# Shaping a nanobody against UPF0179 protein DRN12_01720

The target is UPF0179 protein DRN12_01720 from Candidatus Thermoplasmatota, possibly a single domain of it. Its site spans strands, short helices and loops, mixing hydrophobic side chains with charged ones.

Target sequence: MALVTLIGEKLAKKNLEFIYIGPLSECRNCKLKNVCFNLKPYRRYKIANVRDKKHSCNIHEGNVIAIEVEEQPIETTIEKRHTLGSIVRVEKKNCDNIECEYYDICTNEALQKNKTYKIVKIHESIKCPKGLKLNRAEVIE

Starting binder, a nanobody (VHH): EVQLVESGGGLVQAGGSLRLSCVASGIPRMRYLLAWYRQPPGNERDWVATIYGTSAVYADSVKGRFTVSRDNAKNTLYLQMNSLEPEDTATYYCWDQGRNIWGQGTLVTVSS

Predicted starting complex, target first:
């Protein structure tokens, strides 16, 4: 069953992906907060459908519109020793190399401390400047 | 002050190519999702492409012709546009989700 949320109408396009970063302070008293705040922080979502119903919003240019979204797997890096389908402890890495192309997924804030994740896809080896032996991967809770 | 500045727009004949750039200043790194949107004359702003990490997603109308990429050392987002069609005529904007900011836009005109 697809989740329904609100997004600024300029952003509401089928197949667009976004990361939900949480409520803005301006939204905390909004009548629509239960719909706008119904997603998990730092998780990636894909817009599956755009609905017709519009609402006004203080933050977005113009109106917000209802969309149906599908949560996507968490993209991160995992040690090469781990295999597809394994349930492993993966935490965001403490990397300060902000120029690295993998910085965002190595430090992905969707990863919670002391949690395990199932590896659902393994992609290419990454070239880590620090010599870590990692693959780019997708995981789920 | 955080700013995004697009460049690389211009006049090009159909079938041609252009590469757009979006340079961020005032922050060391653009983070989370970055996207290109375009606004054809007299129309609403429309989504073109999104990049997160090394993964990119494209609108159906540009898939196969456009490529989004980034260079973190230069704090720059790129849009390579190939096989341009007159329907690609628009002002192109970059968007940084992390700060919810837009650039001022760069105009692309594709002539027959």
């Amino acid at each position: 069953m697809a989740l329904v949320t609100l997004i600024g109408e300029k952003l509401a396009k089928k197949n667009l992906e976004f990361i939900y970063i949480g409520p803005l302070s301006e939204c905390r008293n909004c009548k629509l907060k239960n719909v706008c705040f119904n997603l998990k922080p730092y998780r990636r979502y894909k817009i599956a459908n755009v609905r017709d119903k519009k609402h006004s919003c203080n933050i977005h240019e113009g109106n917000v519109i209802a969309i149906e979204v599908e949560e996507q797997p968490i993209e991160t890096t995992i040690e090469k020793r781990h295999t597809l389908g394994s349930i492993v402890r993966v935490e965001k890495k403490n990397c300060d190399n902000i120029e690295c192309e993998y910085y965002d997924i190595c430090t992905n804030e969707a990863l919670q401390k002391n949690k395990t994740y199932k590896i659902v896809k393994i992609h290419e080896s990454i070239k880590c400047p620090k010599g870590l032996k990692l693959n780019r991967a997708e995981v789920i809770e | 002050e955080v700013q995004l500045v697009e460049s690389g727009g211009g006049l090009v004949q159909a079938g041609g190519s252009l590469r757009l750039s979006c340079v961020a200043s005032g922050i060391p790194r653009m983070r989370y999702l970055l996207a290109w949107y375009r606004q054809p004359p007299g129309n609403e702003r429309d989504w073109v492409a999104t990049i997160y990490g090394t993964s990119a997603v494209y609108a159906d109308s540009v898939k196969g012709r456009f490529t989004v990429s980034r260079d973190n050392a230069k704090n720059t987002l790129y849009l390579q546009m190939n096989s341009l069609e007159p329907e690609d005529t628009a002002t192109y904007y970059c968007w940084d989700q992390g700060r919810n900011i837009w650039g001022q836009g760069t105009l692309v005109t594709v002539s027959s």

Numbering runs sequentially along each chain, not by an antibody scheme. All structures and outcomes here are computed rather than measured. Each trial mutates the best binder so far, called the incumbent, and is compared with it.

## 1. Met30→Leu

True or false: Met30→Leu in CDR1 would boost the binder's affinity for the target. False; predicted affinity goes down.

Met30 has no consistent contact with the target, yet the leucine variant cannot be placed reliably. The contacts do not explain the loss.

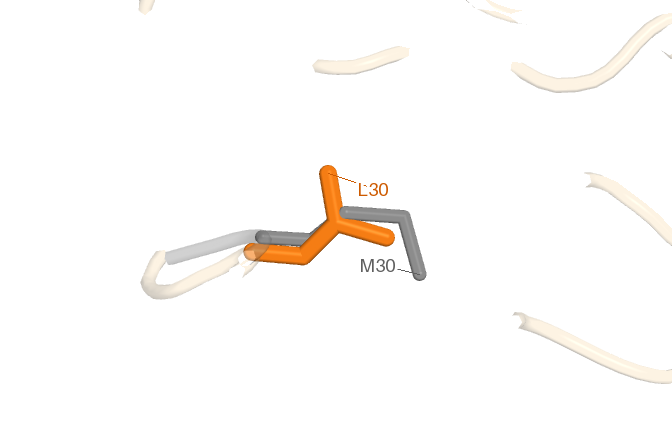
Met30→Leu, with the old side chain gray and the new one orange; target residues, blue in these close-ups, are too distant to appear here. Each close-up shows one of several predicted models, with close polar atoms joined by dashes; the description keeps to bonds found in a majority of the models.

## 2. Tyr32→Phe + Gly98→Leu

Is the Tyr32→Phe + Gly98→Leu variant a weaker or stronger partner for the target? Apparently neither, by prediction.

In CDR1, Tyr32 rests against target Ile19, Ile21 and Tyr42; phenylalanine keeps Ile19 and meets Glu109 instead of the others. In CDR3, Leu98 covers target Ile21, which glycine only grazes. The hydrophobic gains and losses may cancel.

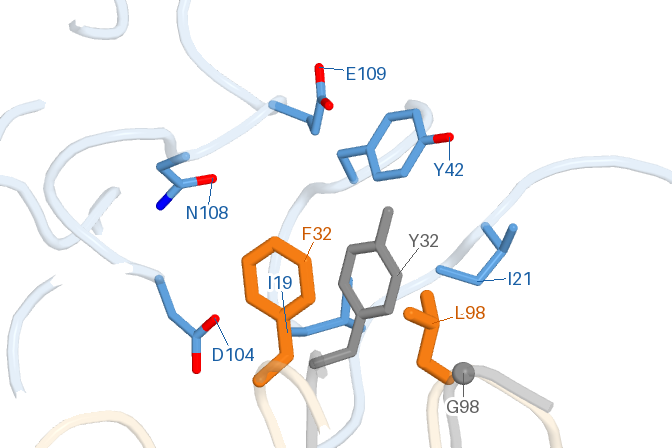
Tyr32→Phe + Gly98→Leu near target Ile19, Ile21, Tyr42 and Glu109.

## 3. Ser55→His + Val57→Leu

Does Ser55→His + Val57→Leu in CDR2 strengthen the binder's hold on the target? No, modelled binding stays roughly where it was.

Histidine gives up serine's hydrogen bond to target Glu75, while the longer Leu57 settles against target Glu17, which valine only brushes. Either that bond matters little or the new contact offsets it.

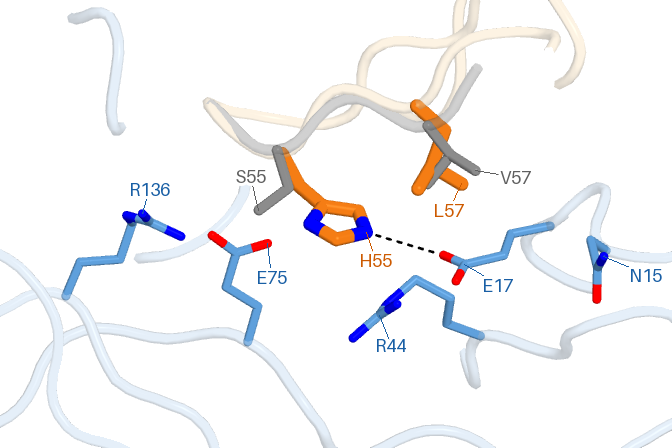
Ser55→His + Val57→Leu near target Glu17 and Glu75.

## 4. Leu33→Gln + Val57→Leu

True or false: Leu33→Gln + Val57→Leu would raise affinity. False; computed affinity stays level.

In CDR1, Gln33 preserves leucine's contacts with target Phe18 and Ile19, and its amide bonds to the backbone of Glu17 and Ile19. Leu57 only skims target Glu17. Binder Arg31 and Ser55 lose hydrogen bonds, perhaps cancelling the gain.

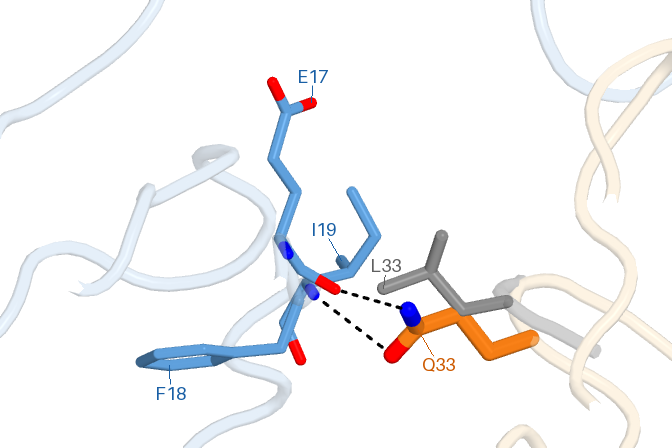
Leu33→Gln beside target Glu17, Phe18 and Ile19.

## 5. Tyr32→Arg + Gly98→Ser

Is the Tyr32→Arg + Gly98→Ser variant a weaker or stronger partner? Weaker, the prediction suggests.

Arg32 leaves tyrosine's hydrophobic patch for a salt bridge with target Glu75, which also brings it near positively charged target Arg136. Ser98 makes little contact, and the binder sits differently. The new charge pair may be poor compensation for a well-seated ring.

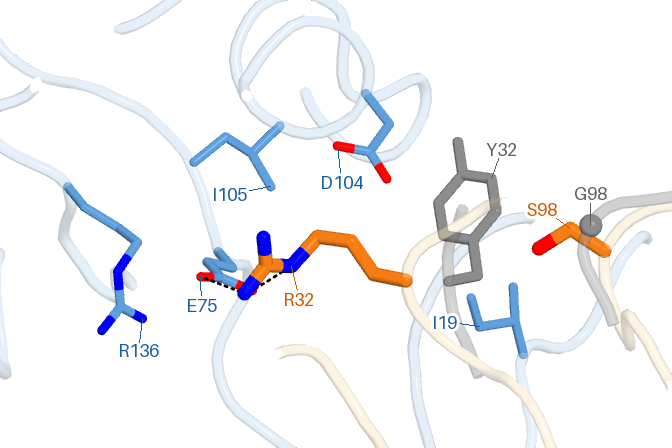
Tyr32→Arg + Gly98→Ser near target Ile19, Glu75 and Arg136, with the old binder overlaid on the new pose.

## 6. Pro28→Phe + Trp95→Ile

Does Pro28→Phe + Trp95→Ile tighten the binder's grip? No, predicted binding gets much weaker.

Beforehand, CDR1's Pro28 grazes target Ile98 and CDR3's Trp95 lies against target Leu11. Afterward, no dependable binding arrangement emerges. Losing the aromatic face over Leu11 is a plausible cause, but the added bulk at binder position 28 could also be responsible.

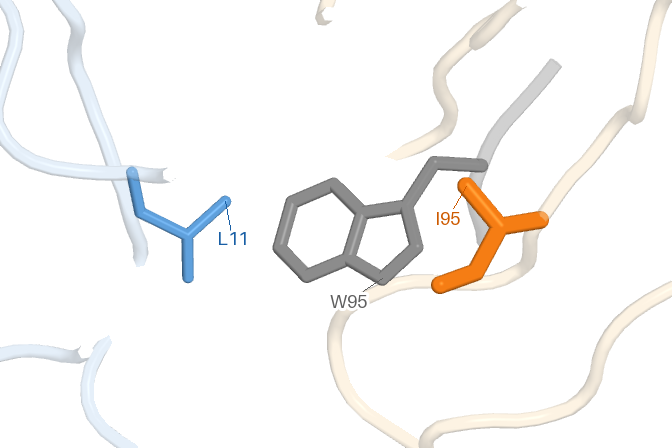
Trp95→Ile beside target Leu11.

## 7. Thr54→Asn

True or false: Thr54→Asn in CDR2 would improve affinity. False; modelled affinity falls.

Threonine nestles against target Glu101 and Tyr102 and hydrogen-bonds to Arg136. Asparagine touches Tyr102 and Arg136 but loses both that bond and the Glu101 contact. It lacks threonine's methyl-bearing branch near the backbone, so it may fill this spot less well.

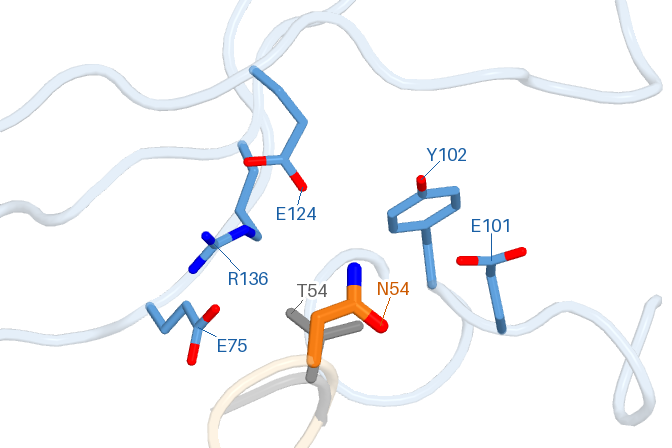
Thr54→Asn among target Glu101, Tyr102 and Arg136.

## 8. Arg29→Met + Leu33→Ala + Tyr52→Ser + Gly53→Leu

Is the Arg29→Met + Leu33→Ala + Tyr52→Ser + Gly53→Leu variant a weaker or stronger partner? Far weaker, according to the prediction.

The variant finds no credible placement. Methionine cannot reproduce Arg29's salt bridge to target Asp104, while alanine and serine shrink the side chains resting on target Phe18, Ile19 and Ile105. Leu53 may also crowd the target near Asp104. No mutation can be blamed alone.

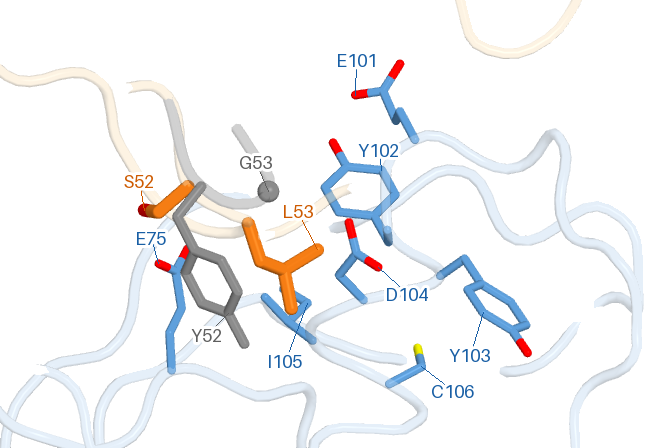
Tyr52→Ser + Gly53→Leu near target Glu101, Asp104 and Ile105, with the variant overlaid on the earlier pose.

## 9. Pro28→Lys + Gly53→Ala + Thr54→Val + Ala56→Pro

Does Pro28→Lys + Gly53→Ala + Thr54→Val + Ala56→Pro strengthen the binder's hold? Yes, it strengthens predicted binding.

Lys28 reaches target Ile98 more fully than proline does. Val54 keeps threonine's branched shape and fits against target Glu101, Tyr102 and Arg136 without a hydrogen bond, suggesting that shape matters more than polarity here. Ala53 makes only glancing contact, and Pro56 nothing consistent. The credit cannot be divided, and all four mutations enter the new incumbent.

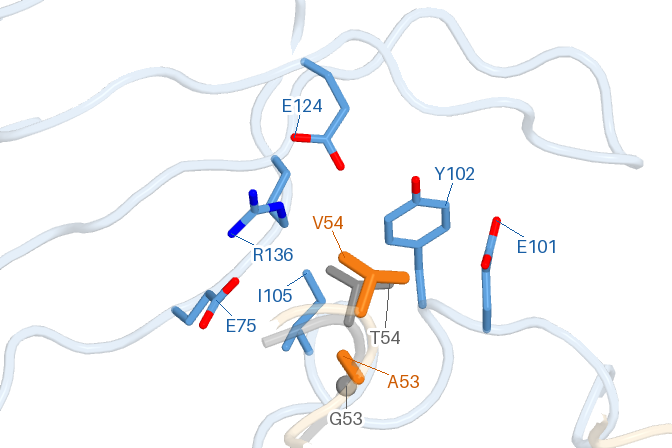
Thr54→Val + Gly53→Ala near target Glu101, Tyr102, Ile105 and Arg136.

## 10. Arg29→Lys + Ala53→Gly

True or false: Arg29→Lys + Ala53→Gly would boost affinity. False; expected affinity drops.

Lysine retains the salt bridge to target Asp104 but loses arginine's hydrogen bonds to the backbone of Ile98 and Cys100. Arginine's broad guanidinium group may therefore offer more than charge. Position 53 remains a faint contact, though its return to glycine could contribute.

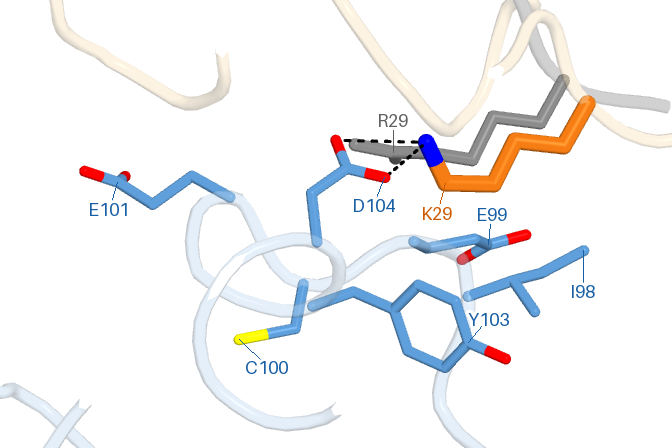
Arg29→Lys beside target Ile98, Cys100, Tyr103 and Asp104.

## 11. Val57→Ser + Gly98→Ala

Is the Val57→Ser + Gly98→Ala variant a weaker or stronger partner? Stronger, it appears from the prediction.

Ala98 sets a methyl group against target Ile21, where glycine has no lasting contact. Binder Tyr32 leaves Ile19 and Ile21 but gains a backbone hydrogen bond with target Asp104, and binder Arg31 bonds to target Thr107. Position 57 engages the target neither before nor after, making alanine the likelier, though unproven, contributor. Both mutations join the incumbent.

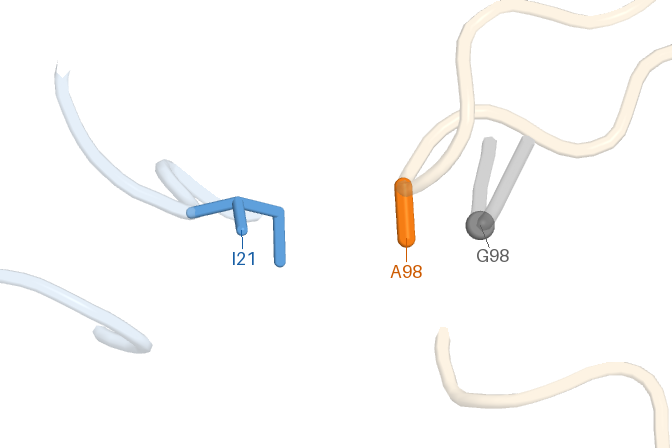
Gly98→Ala beside target Ile21.

## 12. Tyr32→Gly + Leu33→Val + Tyr52→Arg + Ser55→Trp

Does Tyr32→Gly + Leu33→Val + Tyr52→Arg + Ser55→Trp firm up the interaction? No, computed binding weakens sharply.

Gly32 has no ring to lay against target Tyr42. Arg52 abandons target Ile19 and forms salt bridges with Glu17 and Glu75, but sits beside the target's similarly charged Arg44. Val33 still reaches target Phe18, and Trp55 swaps a hydrogen bond to target Arg136 for broader contact. These additions seem unable to replace the lost tyrosines.

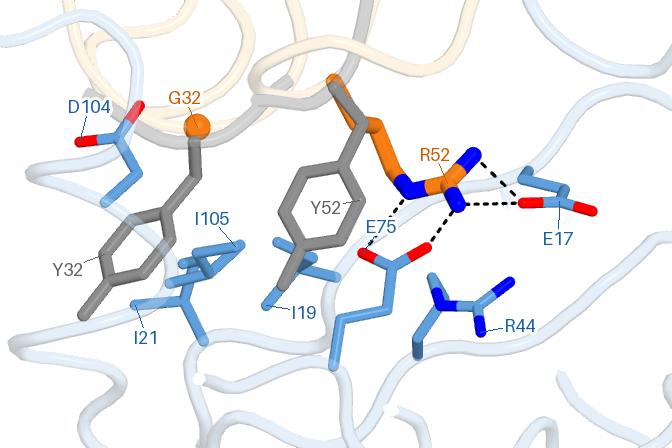
Tyr52→Arg + Tyr32→Gly near target Glu17, Ile19, Arg44, Glu75 and Asp104.

## 13. Arg29→Gln + Leu33→Phe + Tyr52→Val + Ser55→Lys

True or false: Arg29→Gln + Leu33→Phe + Tyr52→Val + Ser55→Lys would raise affinity. False; predicted affinity falls steeply.

Of arginine's partners, Gln29 keeps only target Tyr103, and of tyrosine's, Val52 keeps only target Ile19. Phe33 meets target Leu16 and Phe18, while Lys55 pairs with target Glu17 but approaches positive Arg44. The binder repositions, probably because it is less well anchored.

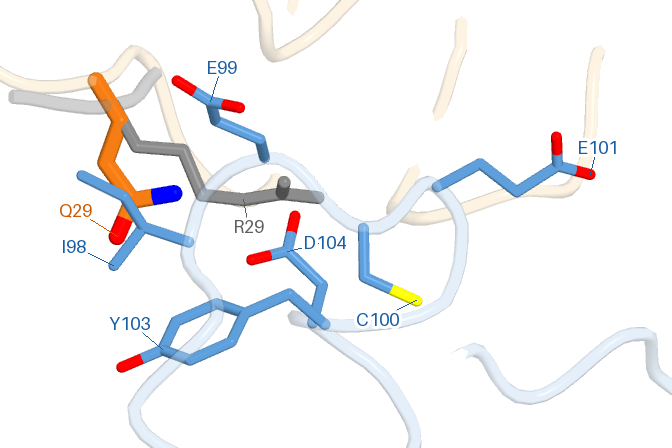
Arg29→Gln near target Ile98, Cys100, Tyr103 and Asp104.

## 14. Trp95→Tyr

Is the Trp95→Tyr variant a weaker or stronger partner? Stronger, as modelled.

Both rings lie against target Leu11. With tyrosine in CDR3, binder Tyr32 regains target Ile19 and framework Arg45 meets target Lys10, although some contacts elsewhere lapse. The smaller ring may let the surfaces settle together better. This mutation earns the credit alone and enters the incumbent.

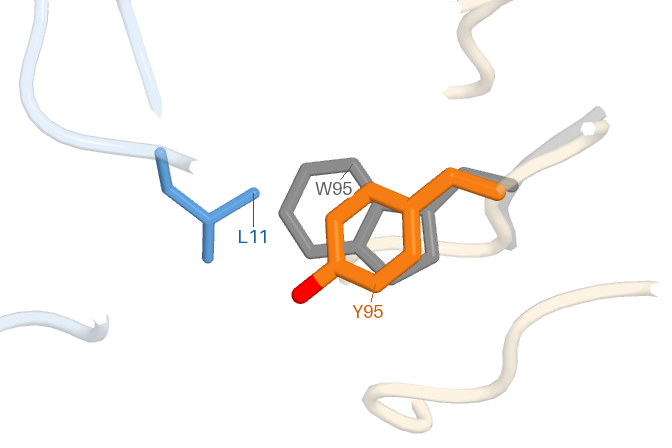
Trp95→Tyr beside target Leu11.

## 15. Arg31→Tyr + Tyr52→Asn + Ala98→Pro + Asn100→Trp

Does Arg31→Tyr + Tyr52→Asn + Ala98→Pro + Asn100→Trp strengthen the binder's hold? No, binding is predicted to be far weaker.

Tyr31 turns to target Ile19, forfeiting arginine's salt bridge to Asp104 and hydrogen bond to Thr107. Asn52 loses tyrosine's contacts with target Ile19, Arg44 and Glu75. In CDR3, Pro98 keeps target Ile21 and Trp100 gains Leu24, Ile59 and His60, but this peripheral surface apparently cannot offset the central losses.

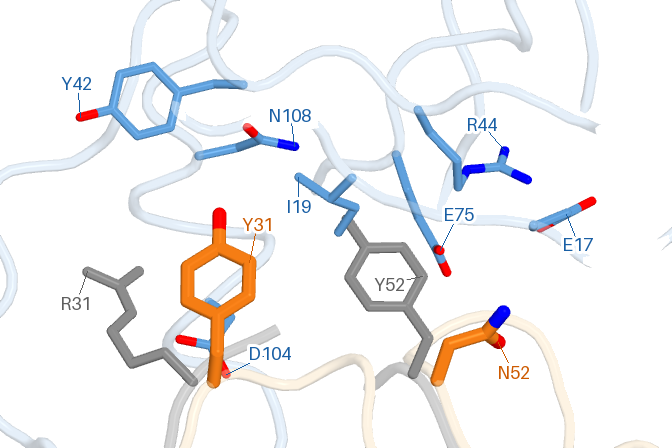
Arg31→Tyr + Tyr52→Asn near target Ile19, Arg44, Glu75 and Asp104.

## 16. Met30→Leu + Gln97→Asn

True or false: Met30→Leu + Gln97→Asn would improve affinity. False; computed affinity holds about level.

In CDR3, the shorter Asn97 keeps glutamine's contact with target Phe18 and its hydrogen bond to the Ile19 backbone, though it no longer rests against Ile19. Leu30, like methionine, only brushes target Asp104. Its cost in trial 1 thus seems to depend on the surrounding sequence.

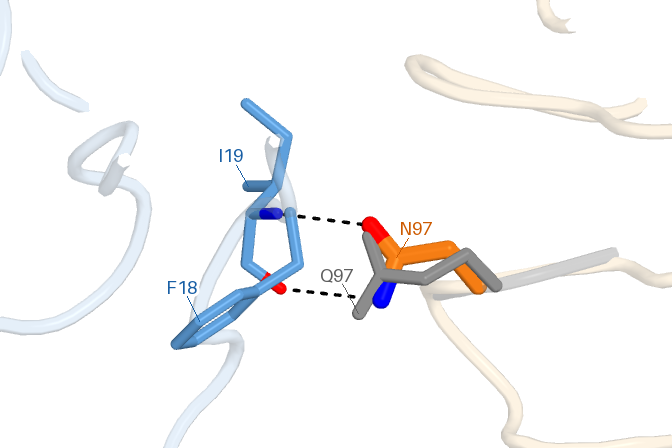
Gln97→Asn beside target Phe18 and Ile19.

## What this target wants

The best design is the incumbent from trial 14, carrying Pro28→Lys + Gly53→Ala + Thr54→Val + Ala56→Pro + Val57→Ser + Trp95→Tyr + Gly98→Ala. It is predicted to bind far better than the start, with a confidently modelled interface.

Final sequence: EVQLVESGGGLVQAGGSLRLSCVASGIKRMRYLLAWYRQPPGNERDWVATIYAVSPSYADSVKGRFTVSRDNAKNTLYLQMNSLEPEDTATYYCYDQARNIWGQGTLVTVSS

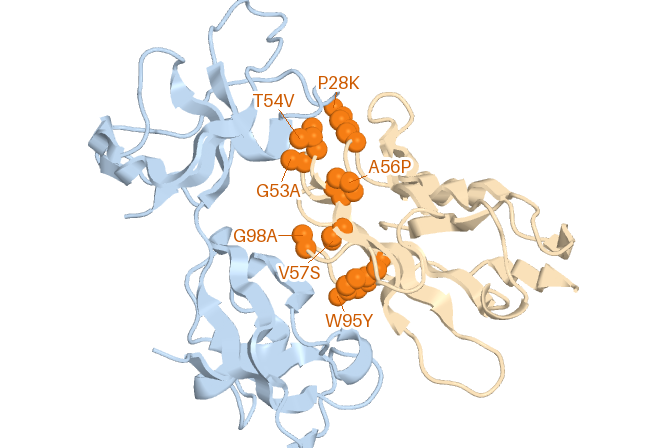
The final complex, with the target pale blue, the binder pale orange and the side chains changed from the start as orange spheres.

Around target Asp104, the predictions favor binder arginines at 29 and 31, which combine salt bridges with hydrogen bonds, supported by framework Arg70. Around target Ile19, they favor aromatic rings at binder positions 32 and 52, with an amide at 97 bonding to the target backbone. The case for these side chains rests on variants with several mutations, so individual contributions remain uncertain.

Single mutations give firmer evidence at binder position 95, where tyrosine outdoes tryptophan against target Leu11, and at 54, where threonine outdoes asparagine. Valine, which appears in an improved variant, also points to a compact, branched side chain at 54. Small, nonpolar Ala98 appears to suit target Ile21, and Lys28 adds contact with target Ile98.

The predictions argue against stripping away the binder's central arginines or rings, even in exchange for new contacts at the edge. They also discourage chasing target Glu17 or Glu75 with positive side chains, since target Arg44 and Arg136 lie close by.